Client: The target is a plasmid stabilization protein from Alphaproteobacteria; the sequence may be only one domain of it. What should I know before we go through the edits?
Target sequence: MKLALSRAAAAELDELLGYVGERNPSAAAHVEASLRQTFDRICRYPEAAERVEQRPAVRRVPLVRYPYVIYYELSPDTVTILRILHGARRQPWSAEGDEP
Starting binder, a nanobody: QVQLVESGGGLVQAGGSLRLSCAASGYTSSIYSMGWYRQAPGKERELVAGIIWFVGVTYYADSVKGRFTISRDNAKNTVYLQMNSLKPEDTAVYYCAAKLLRGLRQPYWGQGTQVTVSS

Predicted complex (target, then binder):
Amino acid sequence: MKLALSRAAAAELDELLGYVGERNPSAAAHVEASLRQTFDRICRYPEAAERVEQRPAVRRVPLVRYPYVIYYELSPDTVTILRILHGARRQPWSAEGDEP
Amino acid sequence: QVQLVESGGGLVQAGGSLRLSCAASGYTSSIYSMGWYRQAPGKERELVAGIIWFVGVTYYADSVKGRFTISRDNAKNTVYLQMNSLKPEDTAVYYCAAKLLRGLRQPYWGQGTQVTVSS
Repeated sequence: MKLALSRAAAAELDELLGYVGERNPSAAAHVEASLRQTFDRICRYPEAAERVEQRPAVRRVPLVRYPYVIYYELSPDTVTILRILHGARRQPWSAEGDEP
Repeated sequence: QVQLVESGGGLVQAGGSLRLSCAASGYTSSIYSMGWYRQAPGKERELVAGIIWFVGVTYYADSVKGRFTISRDNAKNTVYLQMNSLKPEDTAVYYCAAKLLRGLRQPYWGQGTQVTVSS
């Protein structure tokens, strides 16, 4: 499977790694490794992850060892990462509104 | 320290194509991402396209998706921007940016290359 990032997910990734790196510069490398592992798992098993109830085409998976959730969608040959959000934040596509 | 050298800018008629390249040199740590931004006179610098290096993942601004393609040569620490179906609205100075993992909020910038698309 090819892997792609939405512009929103790319910005969220930069913010996440910047936030971690400001507080603990060496931890940013560990987060990068966790992202690699998680993206690899998504590309190998793209249909295994839980679907988002109000947007069944969207799937969610936790980032390994960190409190973030990765939201993605599938096409026949591509996994597109839509959002990377802290697990304590309001989920996208909630009853209050959609923000994909 | 990281130095970025852009090339490939110029004047082209609408509907035409250009290929930009940006080579990174002088750094001692792994690049996290490289990409292209552009700035037209009187406007803010905006993202055009980027690559997250460790997974090879690309991303694009909506205004260029389907027309522009970013690619890389890992061995040379170089990114390319293939710009097709150019429009006058694409006229800007195009800047290469590189982010290292240990300074993600302080990207390195090239000096820029002018792209001018005439009608």

Consultant: Its site is mostly helical, running from R7 to F39, with the short strand L3, A4 and L5 alongside. Leucines and alanines give it a greasy surface, edged by acidic D14, E15, E22 and E32 and by basic R7 and R36. Structures and effects alike are computed, not measured: each effect comes from comparing the modelled interface of a variant with that of the reference, the best design so far. Residues are numbered straight along each chain.

Client: Round 1 makes three edits: Y32->N in CDR1, V57->W in CDR2 and R105->H in CDR3. How does it fare?

Consultant: The modelled interface deteriorates badly, so the starting design stays the reference. There, Y32 rests against target L13 and L17, V57 touches L3, A4 and L5, and R105 forms salt bridges with E15 and E22. None of the replacements gets a dependable placement. Losing an aromatic ring, adding bulk and weakening a positive charge could each contribute, but the round can't separate them.

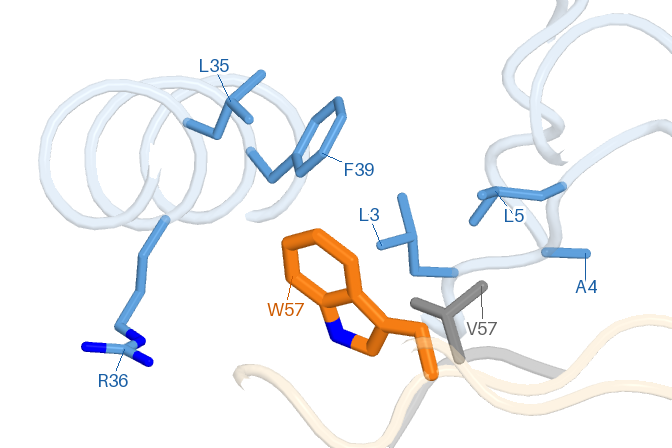
Close-up of V57->W, with the old side chain in gray, the new one in orange and target residues L3, A4, L5, L35, R36 and F39 in blue. Only one of the repeated predictions is pictured each time, with dashes for its possible hydrogen bonds; the description keeps to bonds found in a majority of the models.

Client: Round 2 has one edit, R105->I in CDR3. What happens?

Consultant: It is a far poorer predicted binder, and the reference stands. R105 bridges target E15 and E22 and also lies against G18. I105 finds no reliable position. The likely reason is charge: isoleucine cannot answer two acidic residues.

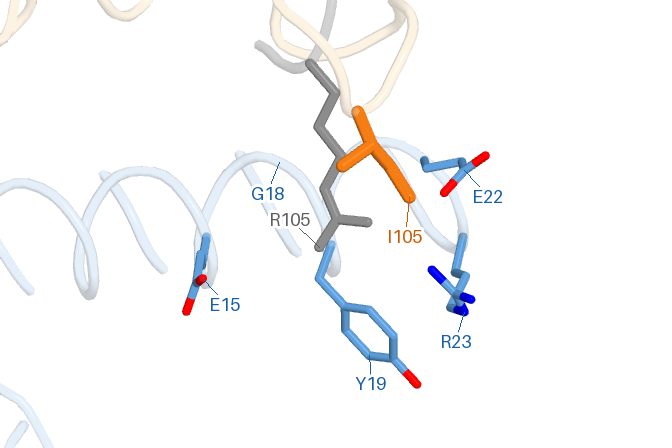
Close-up of R105->I beside target residues E15, G18, Y19, E22 and R23.

Client: Round 3 combines F54->N and V55->P in CDR2 with L101->P in CDR3. Where does that leave us?

Consultant: With a large predicted loss and an unchanged reference. F54 covers target E32, L35 and R36, and its backbone hydrogen-bonds to R36; V55 touches F39; L101 sits on A28, A29 and E32. The model places none of the three new residues with confidence. Proline restricts the backbone, which may hurt in these loops, but the blame can't be divided among the edits.

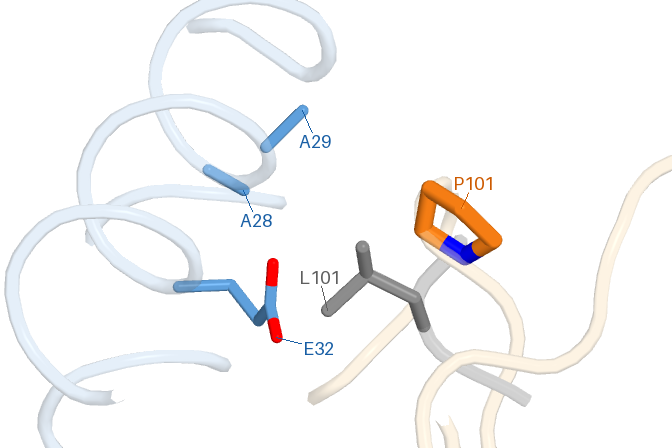
Close-up of L101->P beside target residues A28, A29 and E32.

Client: Round 4 returns to position 105 with R105->L. Better or worse?

Consultant: Worse, though less severely than with isoleucine, and the edit is not kept. Leucine also lacks the charge that pairs with target E15 and E22, and its position is uncertain. The two results together suggest that a greasy side chain is a poor substitute here.

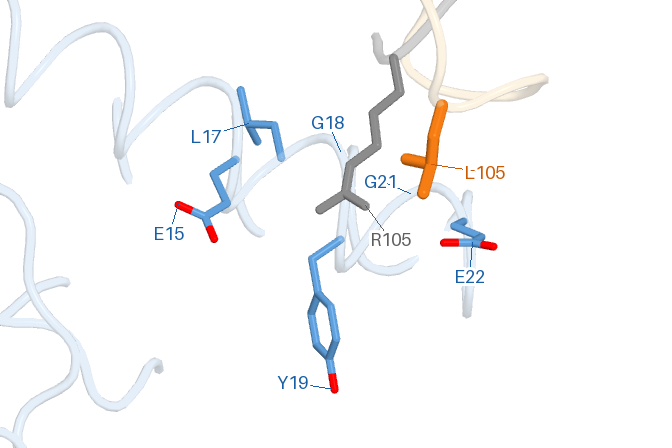
Close-up of R105->L beside target residues E15, L17, G18, Y19, G21 and E22.

Client: Round 5 trims a CDR2 side chain slightly: I52->V. Does it matter?

Consultant: Hardly; predicted binding is about level, and the reference keeps I52. Both side chains rest on target L13, as one might expect of two similar greasy residues. Elsewhere, K99 gains contact with D14, while Y32 loses L13, L104 loses L17, and R105 comes near the like-charged R23.

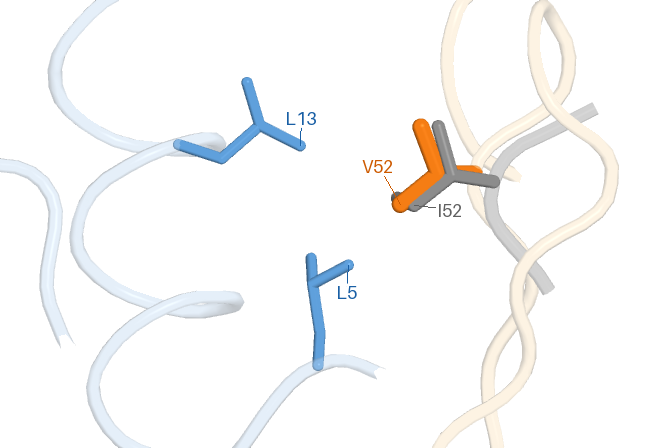
Close-up of I52->V beside target residues L5 and L13.

Client: Round 6 is F54->Y in CDR2, which adds a hydroxyl to the ring. What is the effect?

Consultant: It is predicted to weaken binding greatly, so F54 stays. The phenylalanine covers target E32, L35 and R36, whereas the tyrosine has no trustworthy placement. The contacts don't say why so small a change costs so much.

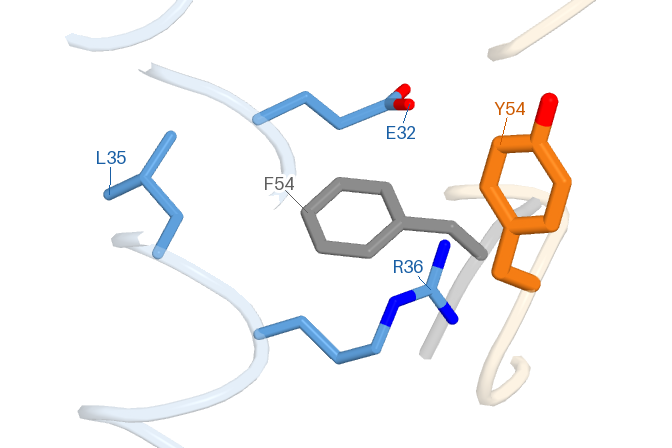
Close-up of F54->Y, laid onto the earlier design's pose, with target residues E32, L35 and R36.

Client: Round 7 is V55->N, next door in CDR2. How does it do?

Consultant: It is a poorer predicted binder, and V55 remains. Valine touches target F39; asparagine has no clear position. Swapping a greasy side chain for a polar one beside an aromatic residue is a plausible cause in this background.

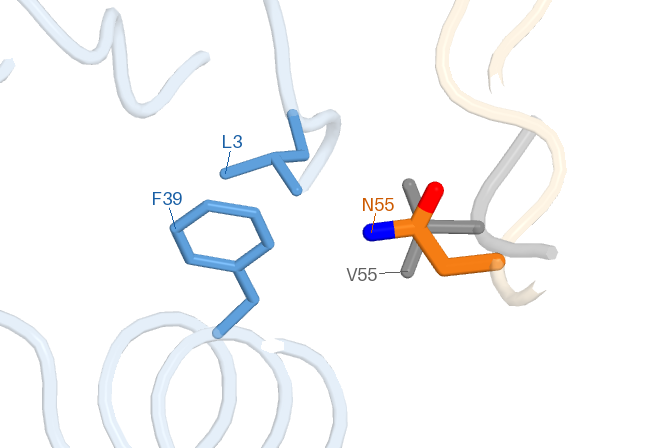
Close-up of V55->N beside target residues L3 and F39.

Client: Round 8 brings Y32->R in CDR1, plus I52->A and Y59->D in CDR2. And the result?

Consultant: The modelled interface deteriorates sharply, and none of the edits carries forward. Y32 covers target L13 and L17, I52 meets L13, and Y59 lies on L5 and A10. All three replacements lose a dependable pose. Together they remove greasy surface and add charge facing a largely greasy patch, a likely problem, though no single edit can be blamed.

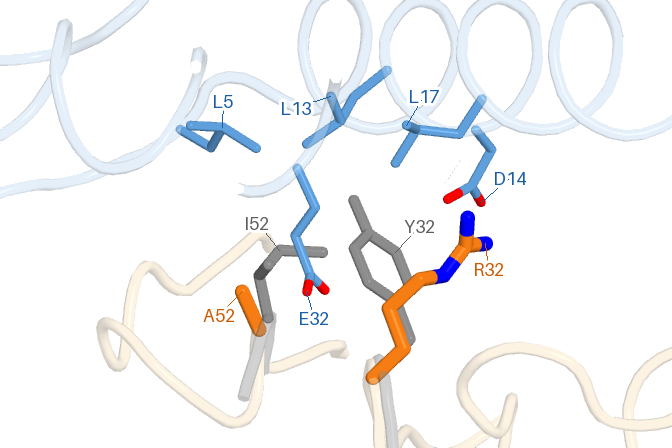
Close-up of Y32->R and I52->A, laid onto the earlier design's pose, with target residues L5, L13, D14, L17 and E32.

Client: Round 9 is L101->V in CDR3, still greasy but shorter. Is it tolerated?

Consultant: Not well: it is a predicted loss, and L101 stays. Leucine reaches target A28, A29 and E32, while valine's placement is unsure. The smaller side chain may simply fill this spot less well.

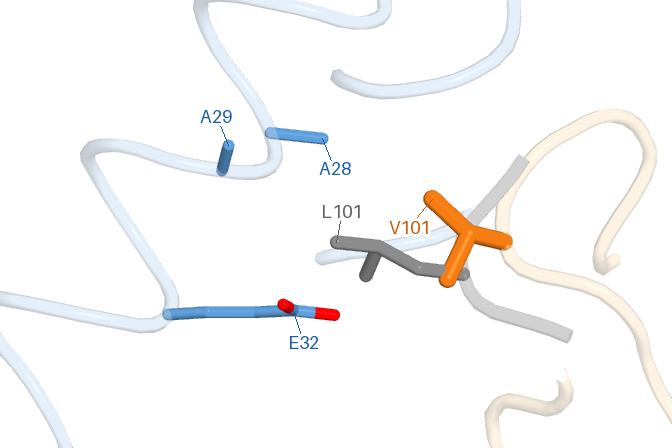
Close-up of L101->V beside target residues A28, A29 and E32.

Client: Round 10 tests F54->N alone. What do we learn?

Consultant: Predicted binding barely moves, and the reference keeps F54. N54 gives up target L35 but hydrogen-bonds to E32, and the backbone bond to R36 survives. V55 picks up E32 and L35, and V57 picks up F39, while Y32 loses L13, V57 loses A4 and L101 loses A29. The new polar contact may offset the lost greasy one. It also shows that polarity alone can't explain the tyrosine result.

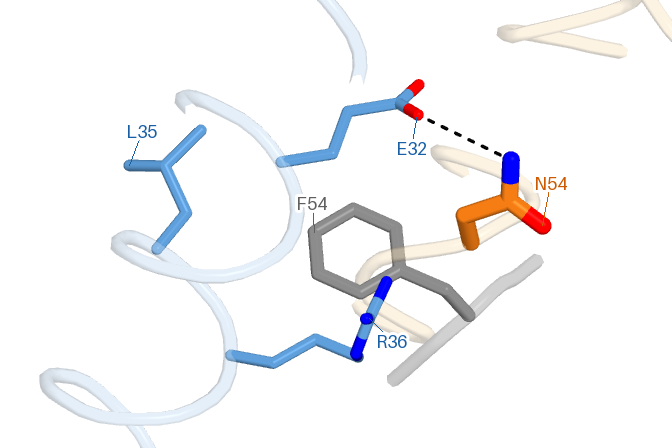
Close-up of F54->N beside target residues E32, L35 and R36.

Client: Round 11 is Y32->F in CDR1, removing only the hydroxyl. Does the ring suffice?

Consultant: Apparently not; this is a poorer predicted binder, so Y32 stays. Tyrosine rests on target L13 and L17, and phenylalanine has no settled position. Since no hydrogen bond from Y32 appears in the reference, its contacts leave the loss unexplained.

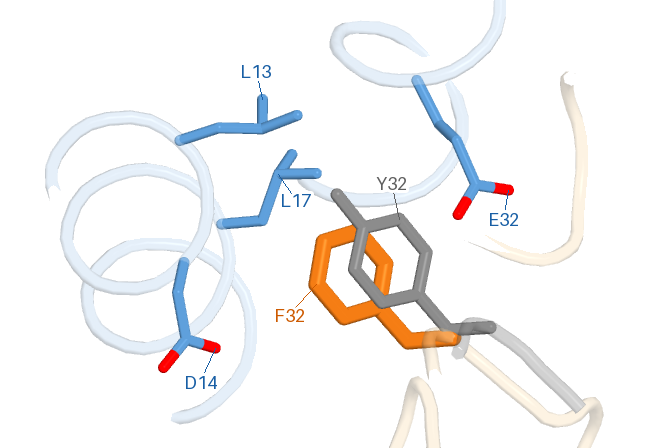
Close-up of Y32->F beside target residues L13, D14, L17 and E32.

Client: Round 12 combines Y32->W in CDR1 with F54->W and V55->N in CDR2. How does the trio do?

Consultant: It is predicted to strengthen binding, and all three edits enter the reference. W32 keeps target L13 and L17, adds E32 and hydrogen-bonds to D14. W54 covers R36 and F39 instead of E32, L35 and R36, and N55 only grazes L3 and F39. I52 gains L5, while R105 loses its bridge to E15. The larger ring at 32 may help, but the credit belongs to the set.

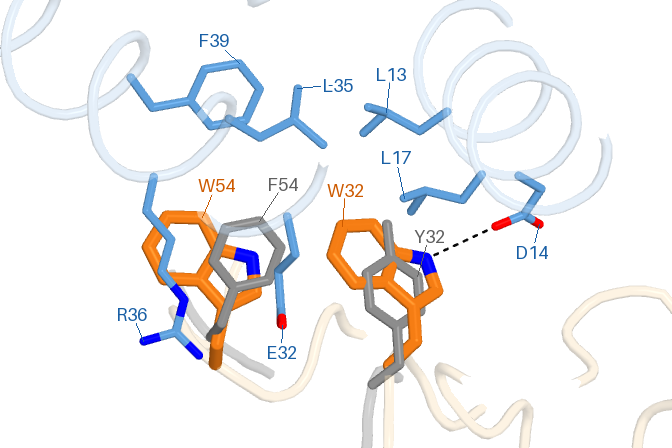
Close-up of Y32->W and F54->W beside target residues L13, D14, L17, E32, L35, R36 and F39.

Client: Round 13 is V57->A in CDR2, a cut in size. What follows?

Consultant: A further predicted gain, so A57 joins the reference. Valine touches target L3, A4 and L5; alanine keeps only L3. Meanwhile the backbone of T58 pairs with that of L5, and L101 trades A29 for L17. A smaller side chain may let the strands sit together more comfortably.

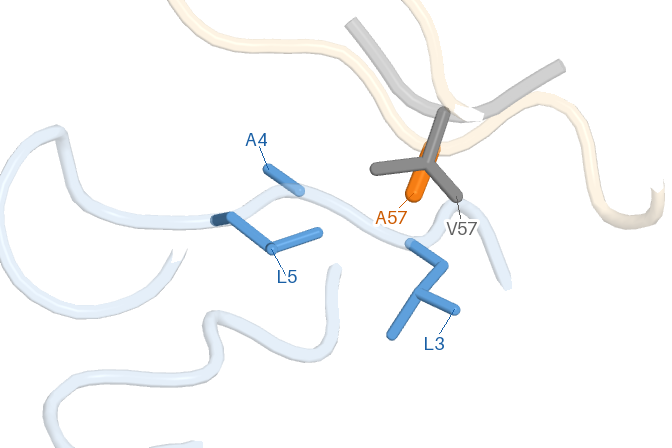
Close-up of V57->A beside target residues L3, A4 and L5.

Client: Round 14 makes three edits: I52->T in CDR2, and L101->E and L104->Q in CDR3. What comes of them?

Consultant: A much poorer predicted binder; the reference is untouched. I52 meets target L5, L101 meets L17 and E32, and L104 meets L17. None of the new side chains is placed reliably. All three swap grease for polarity, and E101 would bring a second negative charge near E32, but their shares can't be told apart.

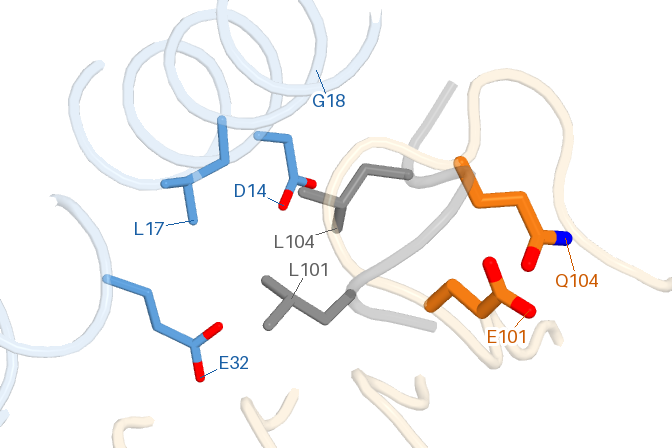
Close-up of L101->E and L104->Q beside target residues D14, L17, G18 and E32.

Client: Round 15 is N55->I, restoring a greasy residue in CDR2. Does that pay?

Consultant: No, the modelled interface deteriorates, and N55 is retained. Yet I55 makes firmer contact with target L3 and F39, and I52 gains L13. The contacts therefore don't explain the loss; more contact isn't automatically better.

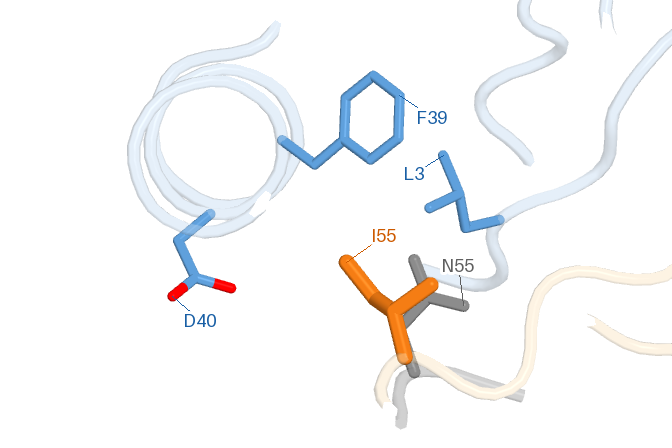
Close-up of N55->I beside target residues L3, F39 and D40.

Client: Round 16 is W53->F, also in CDR2. What does it do?

Consultant: It is predicted to weaken binding, so W53 stays. Neither side chain has a steady target contact. The one recorded change is at a distance: W32 loses its hydrogen bond to target D14. An indirect effect is possible, but the contacts don't establish it.

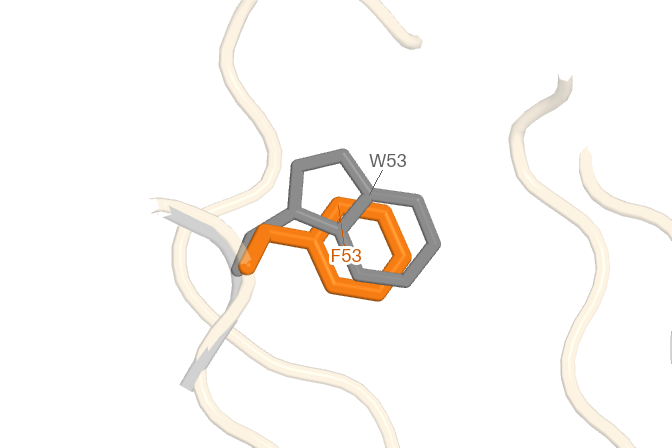
Close-up of W53->F, with no target residue near enough to be drawn.

Client: Round 17 is A57->R in CDR2, putting a long, charged side chain there. How is it received?

Consultant: As a heavy predicted loss, leaving A57 in place. Alanine rests on target L3, while the arginine has no credible pose. Its size and charge probably suit this greasy strand edge poorly.

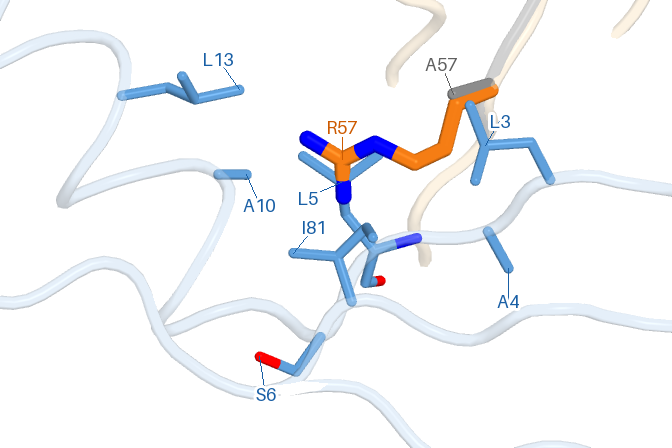
Close-up of A57->R, laid onto the earlier design's pose, with target residues L3, A4, L5, S6, A10, L13 and I81.

Client: Round 18 joins W54->D in CDR2 with K99->Y and L104->F in CDR3. What is the verdict?

Consultant: Predicted binding weakens severely, and the reference doesn't change. W54 covers target L35, R36 and F39, K99 has a salt bridge with D14, and L104 rests on L17. All three replacements are left without a firm position. Losing the lysine's charge opposite D14 is one likely cost, but the edits came together.

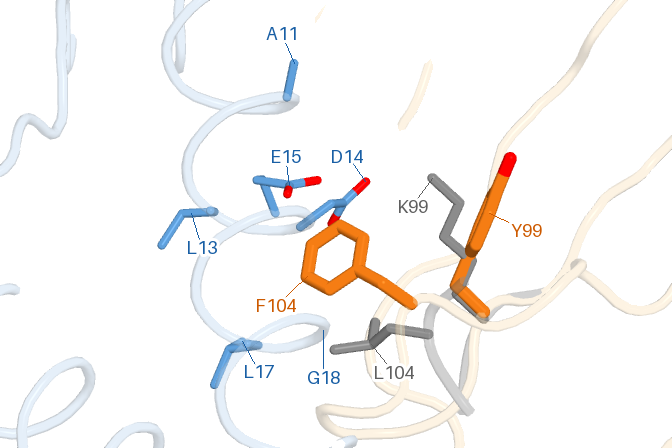
Close-up of L104->F and K99->Y, laid onto the earlier design's pose, with target residues A11, L13, D14, E15, L17 and G18.

Client: Round 19 is W54->F in CDR2, the starting residue in the new background. Where does it land?

Consultant: It is a better predicted binder, and F54 enters the reference. Tryptophan covers target L35, R36 and F39; phenylalanine keeps those and adds E32. Around it, W32 gains L35, L101 gains A29 and L104 gains D14. The smaller ring seems to fit better among these neighbours.

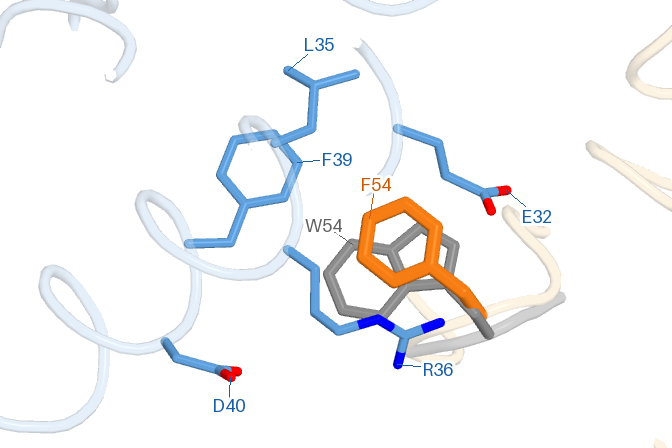
Close-up of W54->F beside target residues E32, L35, R36, F39 and D40.

Client: Which design finishes on top, and how does it differ from the start?

Consultant: The reference after that round is the overall best, with a large predicted gain over the start. It carries Y32->W, V55->N and V57->A, with F54 back in place.
Final design: QVQLVESGGGLVQAGGSLRLSCAASGYTSSIWSMGWYRQAPGKERELVAGIIWFNGATYYADSVKGRFTISRDNAKNTVYLQMNSLKPEDTAVYYCAAKLLRGLRQPYWGQGTQVTVSS

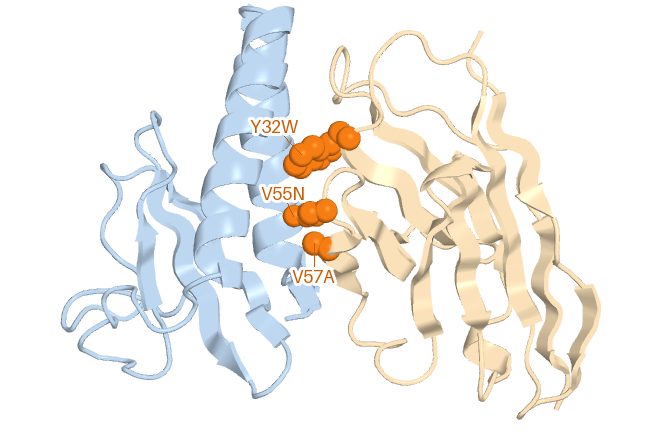
The whole final complex, with the target in pale blue, the binder in pale orange and the side chains that differ from the start as orange spheres.

Client: So what does this target want from a binder?

Consultant: The predictions favor a greasy core with charges at its edge. At 32 they favor a large aromatic: W32 covers target L13, L17, E32 and L35 and hydrogen-bonds to D14, though it was tested only alongside other edits, and phenylalanine lost ground to tyrosine. At 54, phenylalanine does best over E32, L35, R36 and F39; asparagine was tolerated in the original background, but tyrosine is best avoided.

Position 57 wants something small and greasy against L3; arginine fared very badly, and tryptophan appeared only in a losing set. Position 101 favors leucine over valine, against L17, A28, A29 and E32. Position 52 accepts isoleucine or valine. Position 105 needs arginine for E15 and E22, since both greasy substitutes failed in the model. K99, opposite D14, and L104, on D14 and L17, look worth keeping, but their replacements were never tested alone.

Position 55 calls for caution: asparagine lost to valine at first, yet later beat isoleucine, so its best residue seems to depend on its neighbours. Prolines in these loops and acidic residues in the greasy patch appeared only in losing combinations, which makes them poor bets rather than proven faults. Whether any of these designs truly binds remains unknown.